Shaping a minibinder for a DUF411 domain-containing protein

Our target is a DUF411 domain-containing protein from the Alteromonas/Salinimonas group.

The target sequence: MLFLFSSAGYAQSTLPESIQTESAQTEPNSQIQALSQESPAALTVFKSPSCGCCGKWVQHIHTEGLNAGVKNTAYLSDIKRQYQVASQYQSCHTAISRDGYVFEGHIPARYIQKFIDSPVPDAIGLAVPGMPMGSPGMEMGDRFQPYQILLLHKDGTHSTYAQIDAYEEQF

The starting binder, 63 residues long: NMFDYIYDWREGKIDFDELQDKAYEAARELGYDDPEEFFFYVMFEFQDYMEENYGNFQNYSPR

The predicted pose of the binder on its target:
Amino acid sequence: MLFLFSSAGYAQSTLPESIQTESAQTEPNSQIQALSQESPAALTVFKSPSCGCCGKWVQHIHTEGLNAGVKNTAYLSDIKRQYQVASQYQSCHTAISRDGYVFEGHIPARYIQKFIDSPVPDAIGLAVPGMPMGSPGMEMGDRFQPYQILLLHKDGTHSTYAQIDAYEEQF
Amino acid sequence: NMFDYIYDWREGKIDFDELQDKAYEAARELGYDDPEEFFFYVMFEFQDYMEENYGNFQNYSPR
């Protein structure tokens, strides 16, 4: 009996059983359970349980290839204080890398990857304050508000890490 | 008004969580069905206002 997989092959189906159809089940479907073991996440994302835009941002992070774990909390203010994120830089979620760098707000994954690959020595991390329209997780209609990604320095100052003037620059 | 709370946030007088709480409270008092959407709308209007009047809302000094 070989309903499958069809799959998938690789182009079409087999064995991978899974949904891809193209090939849906990748790989022995039994391997999916092995993939559920804990791999260390590149980012830990702190957010309130009900934050919808935060969840959309996490989806963007995963789609762009970063591994992010989510920790829902009612104590975001304490997390932001712990990582020295002053109020004017704050957003609705706070992500922390394995090395302890902070990524505050709706930062495009590509800039998080850039920073992790080449950290700035006096920096605590990056921030996008507030929630600019069209930033990742804030796509509402076709409007886009240009914004800056700020580099946060250990002395409490900031500089501009990148200027984002169009939606496509985020990918 | 919510713009006053947004200025307070940028000046360090309240945290972002407090700003969000004020927006959610205002949404409930107005009977708005989706407090998160109300908060986004208020923040977008503020950001548009700052961009139109000062050119870069993220680095603008408080009033």
């Amino acid at each position: 009996m070989l309903f499958l997989f069809s799959s998938a092959g690789y182009a079409q189906s087999t064995l991978p059983e899974s949904i891809q159809t193209e090939s849906a089940q990748t790989e022995p479907n039994s391997q999916i359970q092995a993939l559920s073991q804990e791999s260390p996440a590149a980012l830990t994302v702190f957010k309130s349980p009900s934050c919808g835009c935060c969840g959309k941002w996490v989806q963007h992070i995963h789609t762009e290839g970063l591994n992010a774990g989510v920790k829902n909390t009612a104590y975001l203010s304490d997390i932001k204080r712990q990582y020295q994120v002053a109020s004017q830089y704050q957003s609705c979620h706070t992500a922390i890398s394995r090395d302890g760098y902070v990524f505050e707000g709706h930062i495009p994954a590509r800039y998080i990857q850039k920073f992790i690959d080449s950290p700035v020595p006096d920096a605590i991390g990056l921030a996008v304050p507030g929630m600019p329209m069209g930033s990742p997780g804030m796509e509402m209609g076709d409007r886009f508000q240009p914004y800056q990604i700020l580099l946060l320095h250990k002395d409490g100052t900031h500089s501009t890490y990148a200027q984002i003037d169009a939606y496509e620059e985020q990918f | 008004n919510m713009f006053d709370y947004i200025y307070d946030w940028r000046e360090g007088k309240i945290d972002f969580d407090e700003l969000q709480d004020k927006a959610y409270e205002a949404a409930r008092e107005l009977g708005y069905d989706d407090p998160e959407e109300f908060f986004f709308y208020v923040m977008f209007e503020f950001q548009d206002y700052m961009e139109e009047n000062y050119g870069n809302f993220q680095n603008y000094s408080p009033r």

Every structure and outcome here is computed rather than measured, and real binding may differ.

If we introduce Q47N in the first round, what we will see is tighter predicted binding. The glutamine, in the binder's third helix, rests against Q145 in a target loop. Asparagine, one carbon shorter, makes a hydrogen bond there instead, probably because its amide is better placed. The binder's Y41 also picks up the target's M140. This design becomes the incumbent, the one we mutate and compare against.

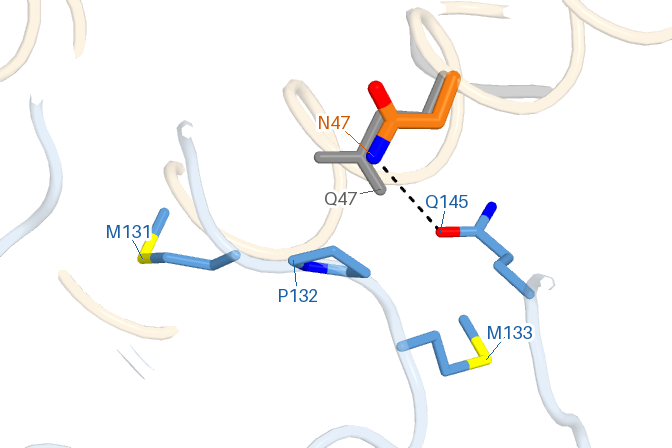
Q47N beside the target's M131, P132, M133 and Q145, with the old side chain gray, the new one orange and target residues blue. Here and below, any dashes link polar atoms that lie close in one sampled model; the text goes by what most predictions agree on, which may be fewer bonds.

Next, E36I, and the computed call is much worse. This third-helix glutamate hydrogen-bonds to the backbone of the target's G52. Isoleucine has no polar group to offer and only grazes the target's S50, so the spot seems to need a hydrogen-bonding side chain. We keep the incumbent.

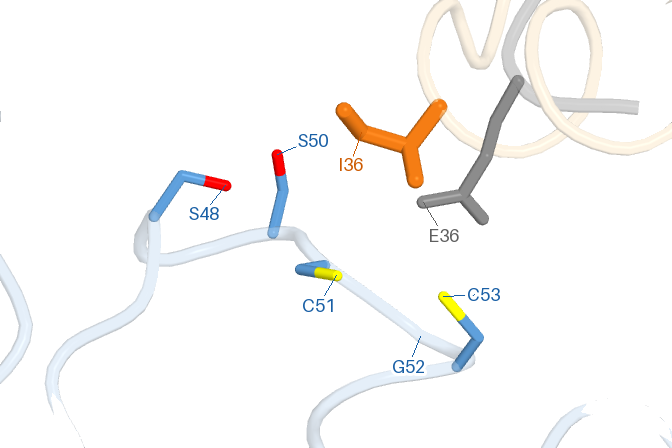
E36I with the target's S48 and S50 through C53.

Introducing D48L decreases predicted affinity. The aspartate, further along that helix, forms a salt bridge with the target's R143 and a hydrogen bond with its Q145. Leucine can make neither, and the binder's F44 trades the target's M138 and M140 for those two polar residues. The carboxylate may help seat its hydrophobic neighbor, and it stays.

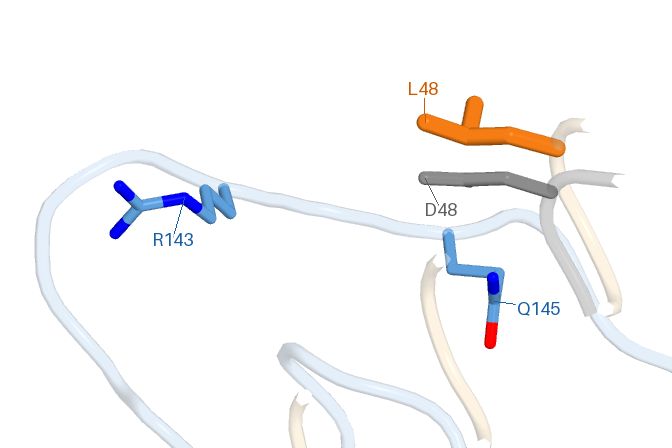
D48L with the target's R143 and Q145.

With E36I/F57Y, we see far looser predicted binding. F57, in a binder loop, lies against the target's Y147, and tyrosine adds a hydroxyl to its ring. The variant cannot be placed reliably, so we have no new contacts to read. E36I was already costly alone, which leaves the tyrosine's effect unknown.

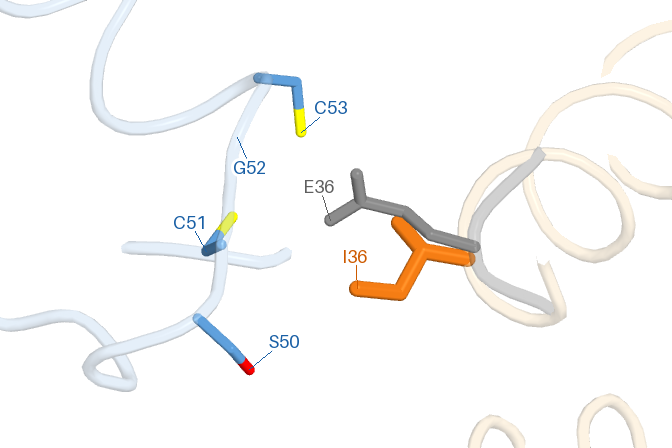
E36I from this variant, laid onto the earlier design's pose, with the target's S50 through C53.

For F39D/F40Y, the computed call is much worse. Both third-helix phenylalanines touch the target's M131, and F40 also reaches its C53, M138 and M140. No dependable placement emerges for the variant. A charge and a hydroxyl are plausibly unwelcome on that greasy, sulfur-rich surface, but we cannot divide the blame.

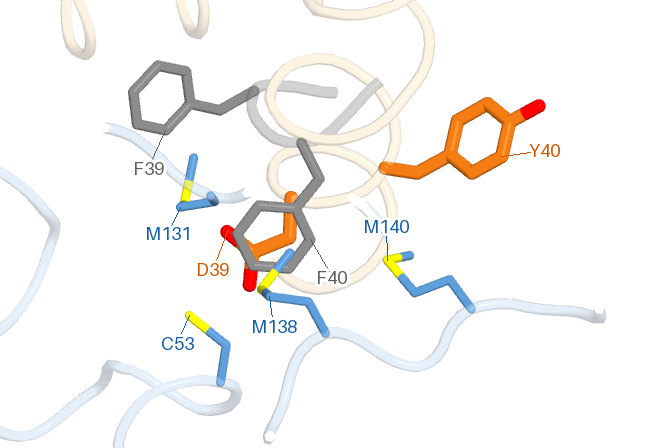
F39D/F40Y, laid onto the earlier design's pose, with the target's C53, M131, M138 and M140.

Introducing G12D/F40T sharply decreases predicted affinity, and again the binding arrangement is uncertain. G12 sits in a binder loop, where its backbone hydrogen-bonds to the target's S87. Aspartate may restrict that loop, while threonine is probably too short and polar to cover the methionines as F40 does. Either could be responsible.

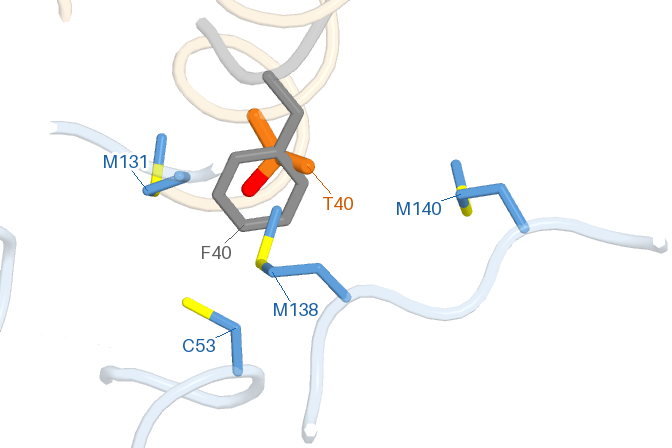
F40T with the target's C53, M131, M138 and M140.

If we introduce F57L, we see much looser predicted binding. The loop's phenylalanine meets the target's Y147, whereas leucine finds no lasting partner. The binder's Y41 and F44 also lose the target's M140 and M138, respectively. Being hydrophobic is apparently not enough here, and the ring's size or flatness may matter.

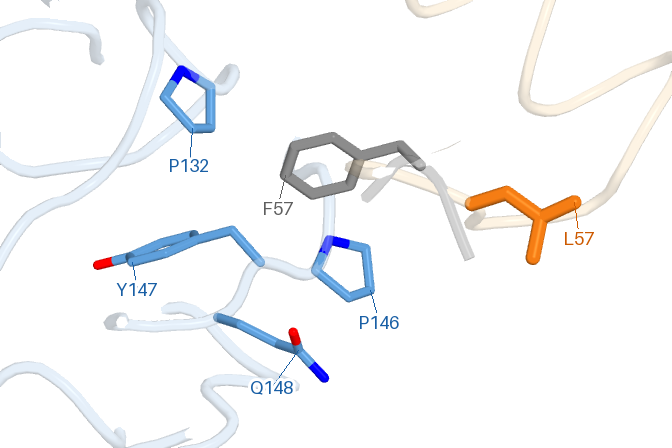
F57L with the target's P132, P146, Y147 and Q148.

Now W9F, where the computed call is much worse. This first-helix tryptophan lies across the target's S87, Q88, P129 and G130, and hydrogen-bonds to S87 through both its backbone and its side chain. Phenylalanine is smaller and lacks the ring NH. It ends up against the target's S91 as the binder changes position, suggesting that tryptophan anchors this end.

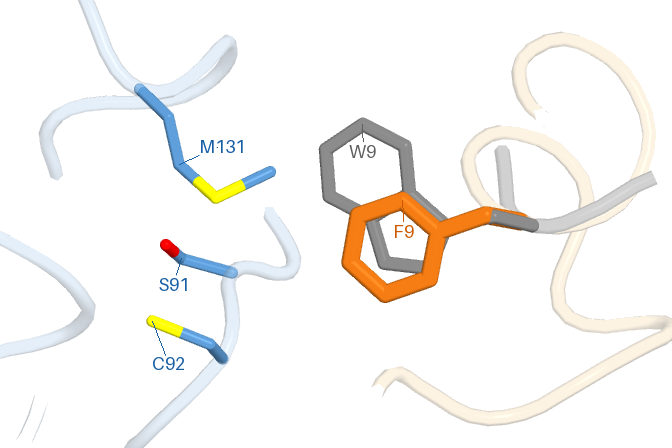
W9F, with the old binder laid onto the new pose, near the target's S91, C92 and M131.

Introducing F44V/N47Y into the third helix greatly decreases predicted affinity. F44 spans the target's M133, M138 and M140, while valine reaches only M140. Tyrosine gives up the hydrogen bond to the target's Q145 for contacts with its M131 and P132, including a bond to the M131 backbone. The binder shifts, and those new contacts apparently fail to repay the combined losses.

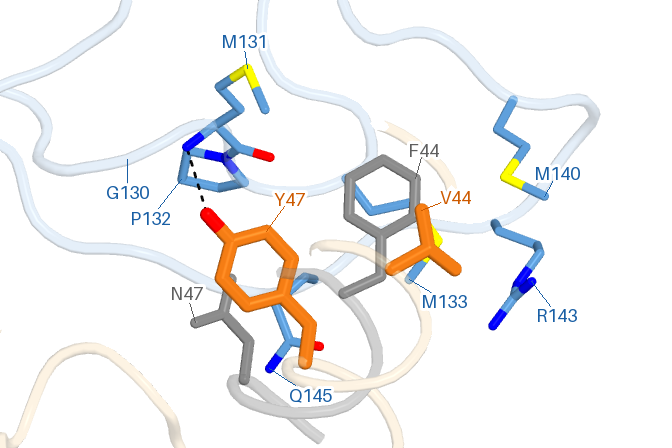
F44V/N47Y with the target's G130 through M133, M140, R143 and Q145.

With K22A/N56L, we see far looser predicted binding. K22, in the second helix, has no consistent contact with the target, and N56, in a loop, only brushes the target's Q148. Neither replacement engages. The binder's D15 loses its bond to the target's S77, and Y41 loses the target's M140, but contacts at the mutated sites do not explain so large a drop.

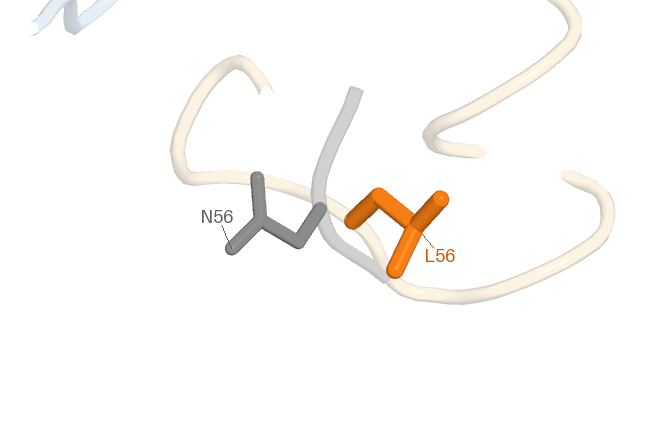
N56L, with the old binder laid onto the new pose and no target residue close enough to draw.

For R10I/Y41H, the computed call is worse. Position 10, in the first helix, skims the target's Q88 as either arginine or isoleucine. In the third helix, the smaller, more polar histidine loses tyrosine's contact with the target's M140. That is the visible change, though the arginine's share remains untested.

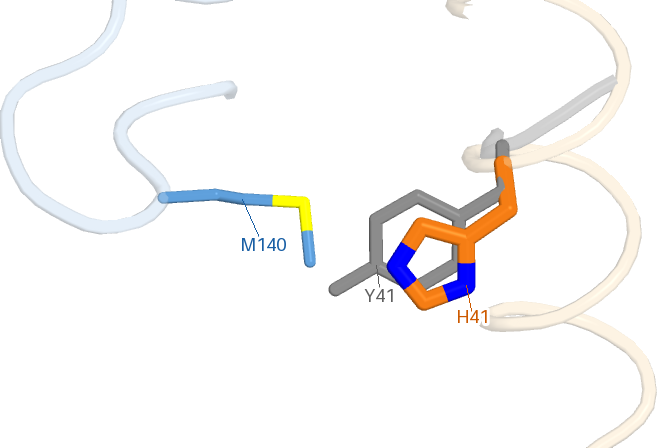
Y41H with the target's M140.

Introducing F16N decreases predicted affinity. This second-helix ring nestles among the target's Q90, S91, C92, G130 and M131, with a backbone hydrogen bond to Q90. Asparagine retains only C92. The binder moves, and its W9 leaves the target's S87 and Q88 for S91 and M131, as though filling space the ring has vacated.

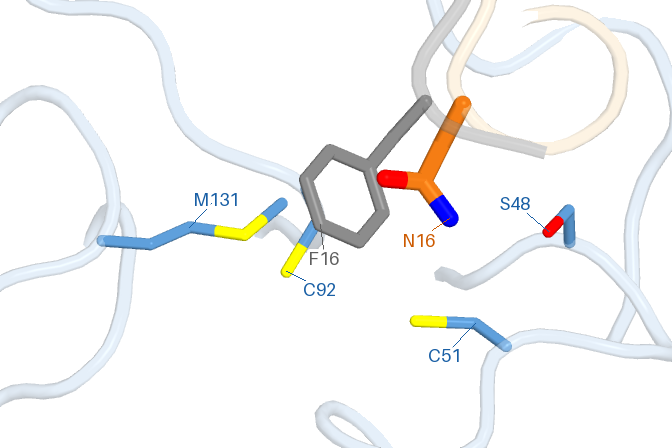
F16N, with the old binder laid onto the new pose, near the target's S48, C51, C92 and M131.

If we introduce R10K/F44Y, we see much looser predicted binding. Lysine, like arginine, hardly meets the target's Q88. Tyrosine keeps the target's M133 but leaves M138 and M140 and hydrogen-bonds to R143. The binder shifts, and its D48 loses both the salt bridge and the hydrogen bond. The hydroxyl may be competing for the target's arginine, although F44Y is not tested alone.

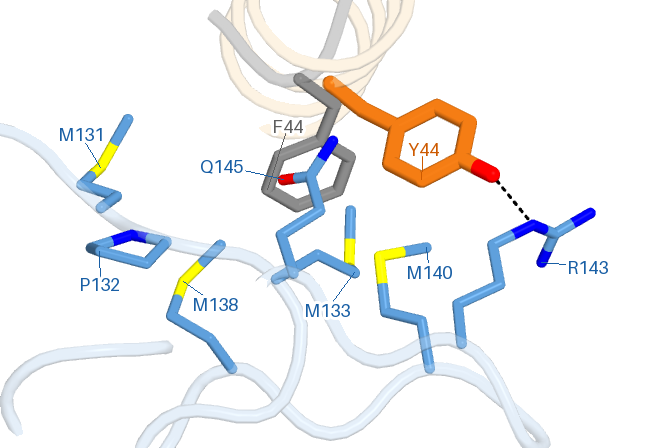
F44Y with the target's M131 through M133, M138, M140, R143 and Q145.

Next is D17Y/D48H, and the computed call is much worse. D17, in the second helix, hydrogen-bonds to both the side chain and backbone of the target's S77, while tyrosine merely grazes the target's S48. Histidine forfeits D48's bonds to the target's R143 and Q145. Two acidic attachment points go together, and both losses may count.

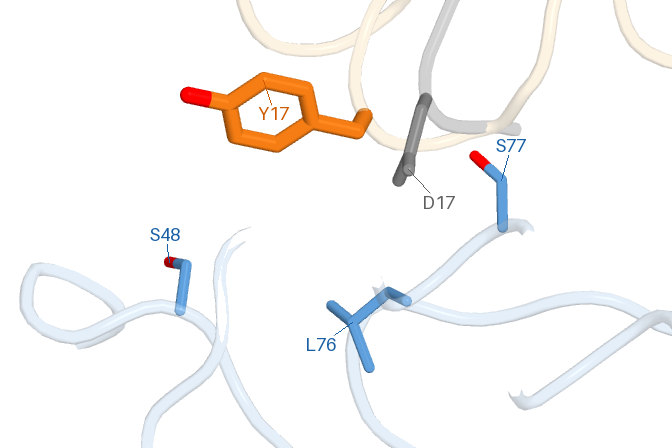
D17Y with the target's S48, L76 and S77.

Introducing N47F sharply decreases predicted affinity. Phenylalanine cannot replace the hydrogen bond to the target's Q145 and scarcely reaches that residue. The binder's D48 loses its own bond to Q145, and F44 lets go of the target's M138 and M140. Alongside the glutamine and tyrosine versions, this suggests that position 47 suits a compact polar side chain.

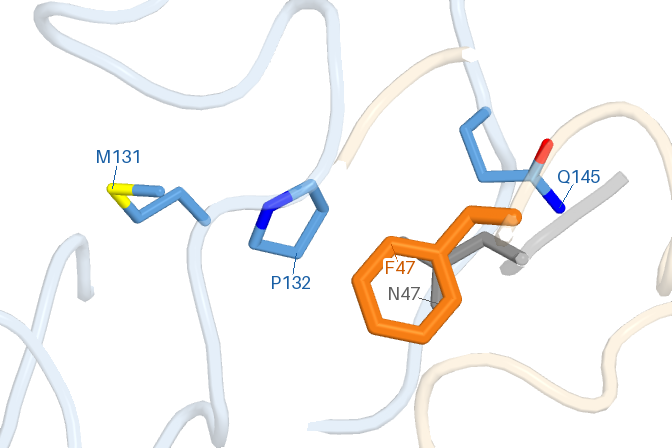
N47F with the target's M131, P132 and Q145.

With N56T, we see far looser predicted binding. The faint contact with the target's Q148 disappears, and far away the binder's W9 loses the target's S87, Q88 and P129. The local contact hardly accounts for this. Asparagine may support a loop shape that neither threonine nor leucine favors, but that is conjecture.

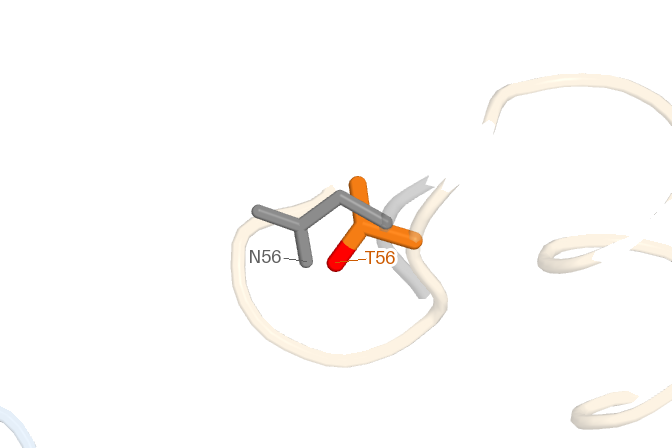
N56T, with the old binder laid onto the new pose and no target residue close enough to draw.

For D17E/F39L, the computed call is much worse. The first mutation lengthens the acid facing the target's S77, and the second replaces the ring against its M131 with a smaller branched chain. Both look conservative, yet the variant has no trustworthy placement, and this round cannot separate them. The incumbent still carries only Q47N.

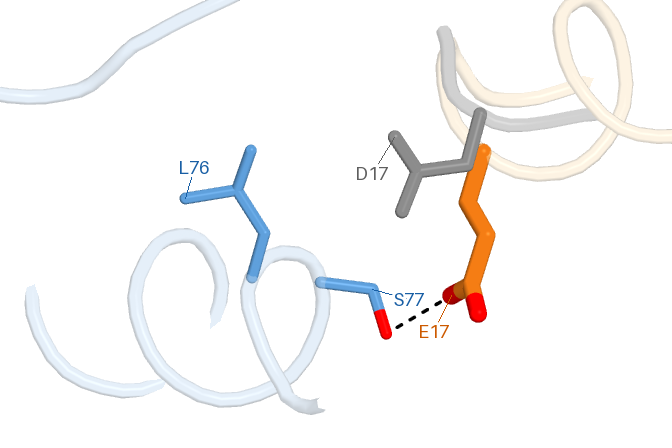
D17E with the target's L76 and S77.

Introducing D17E/F40M increases predicted affinity. Glutamate keeps a hydrogen bond to the target's S77, though not the one to its backbone. Methionine gives up the target's C53 but holds M131, M138 and M140, and the binder's E36 gains a bond to the C53 backbone. A flexible nonpolar chain may fit these methionines while leaving E36 more room, but neither mutation can claim the gain alone. Since D17E is tolerated here, F39L becomes the likelier culprit in the previous round. This is our new incumbent.

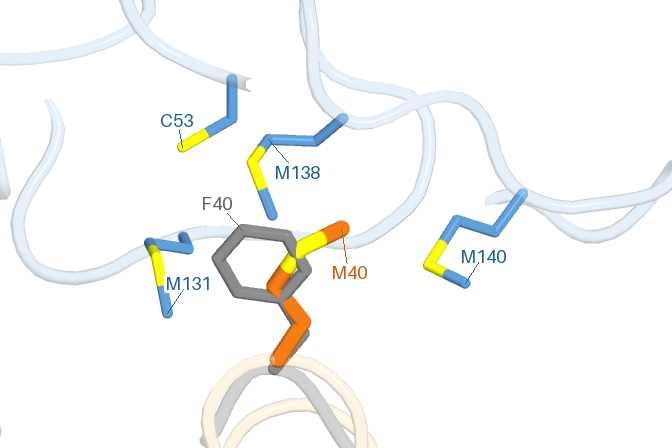
F40M with the target's C53, M131, M138 and M140.

If we introduce F16L, we see much looser predicted binding. Like asparagine earlier, leucine keeps only the target's C92. The binder slides, and its W9 again moves onto the target's S91 and M131, losing Q88 and P129. With a polar and a nonpolar replacement behaving so similarly, the ring's size and shape are probably what this site needs.

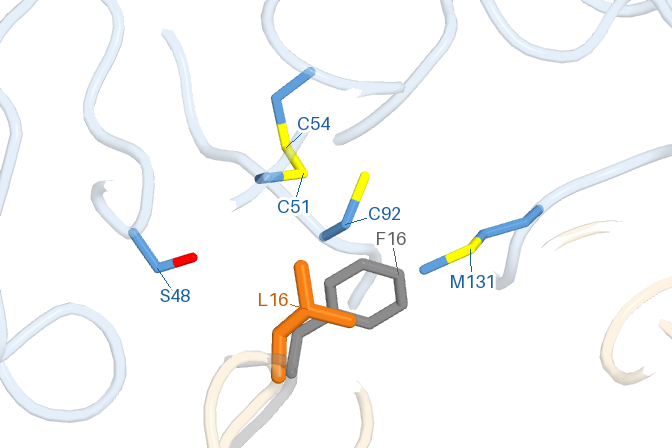
F16L, with the old binder laid onto the new pose, near the target's S48, C51, C54, C92 and M131.

The best design overall therefore carries D17E/F40M/N47, the last coming from Q47N. It is predicted to bind far better than the start, and its interface is modelled with confidence.

The final sequence: NMFDYIYDWREGKIDFEELQDKAYEAARELGYDDPEEFFMYVMFEFNDYMEENYGNFQNYSPR

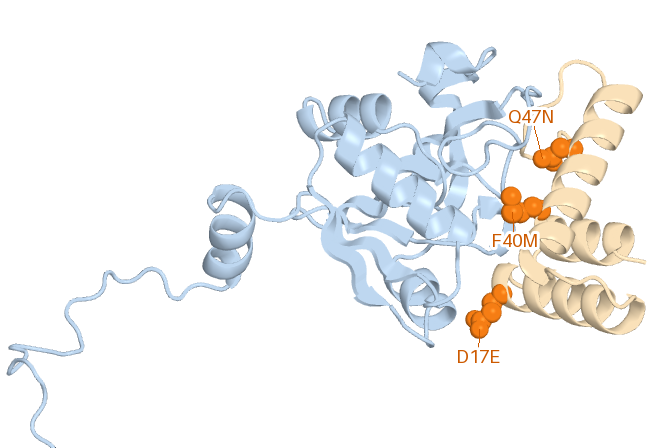
The whole final complex, with the target pale blue, the binder pale orange and the side chains that differ from the start as orange spheres.

So what does this target want? The predictions favor nonpolar cover for its M131, M133, M138 and M140, supplied by the binder's F39, M40, Y41, M43 and F44. They also favor large aromatics beside that patch: W9 at the target's S87 and P129, and F16 at its Q90 through C92. F57 in the binder's loop appears worth keeping too.

Around this core, the predictions favor well-placed polar groups: the binder's D15 and an acid at position 17 for the target's S77, E36 for the backbone of its G52 and C53, N47 for its Q145, and D48 for its R143 and Q145. They argue against shrinking the rings at binder positions 9, 16 and 57, replacing those polar partners with hydrophobic residues, or disturbing N56. With less certainty, because the mutations came in pairs, they also discourage smaller side chains at 39 and 44 and added polarity against the target's methionines.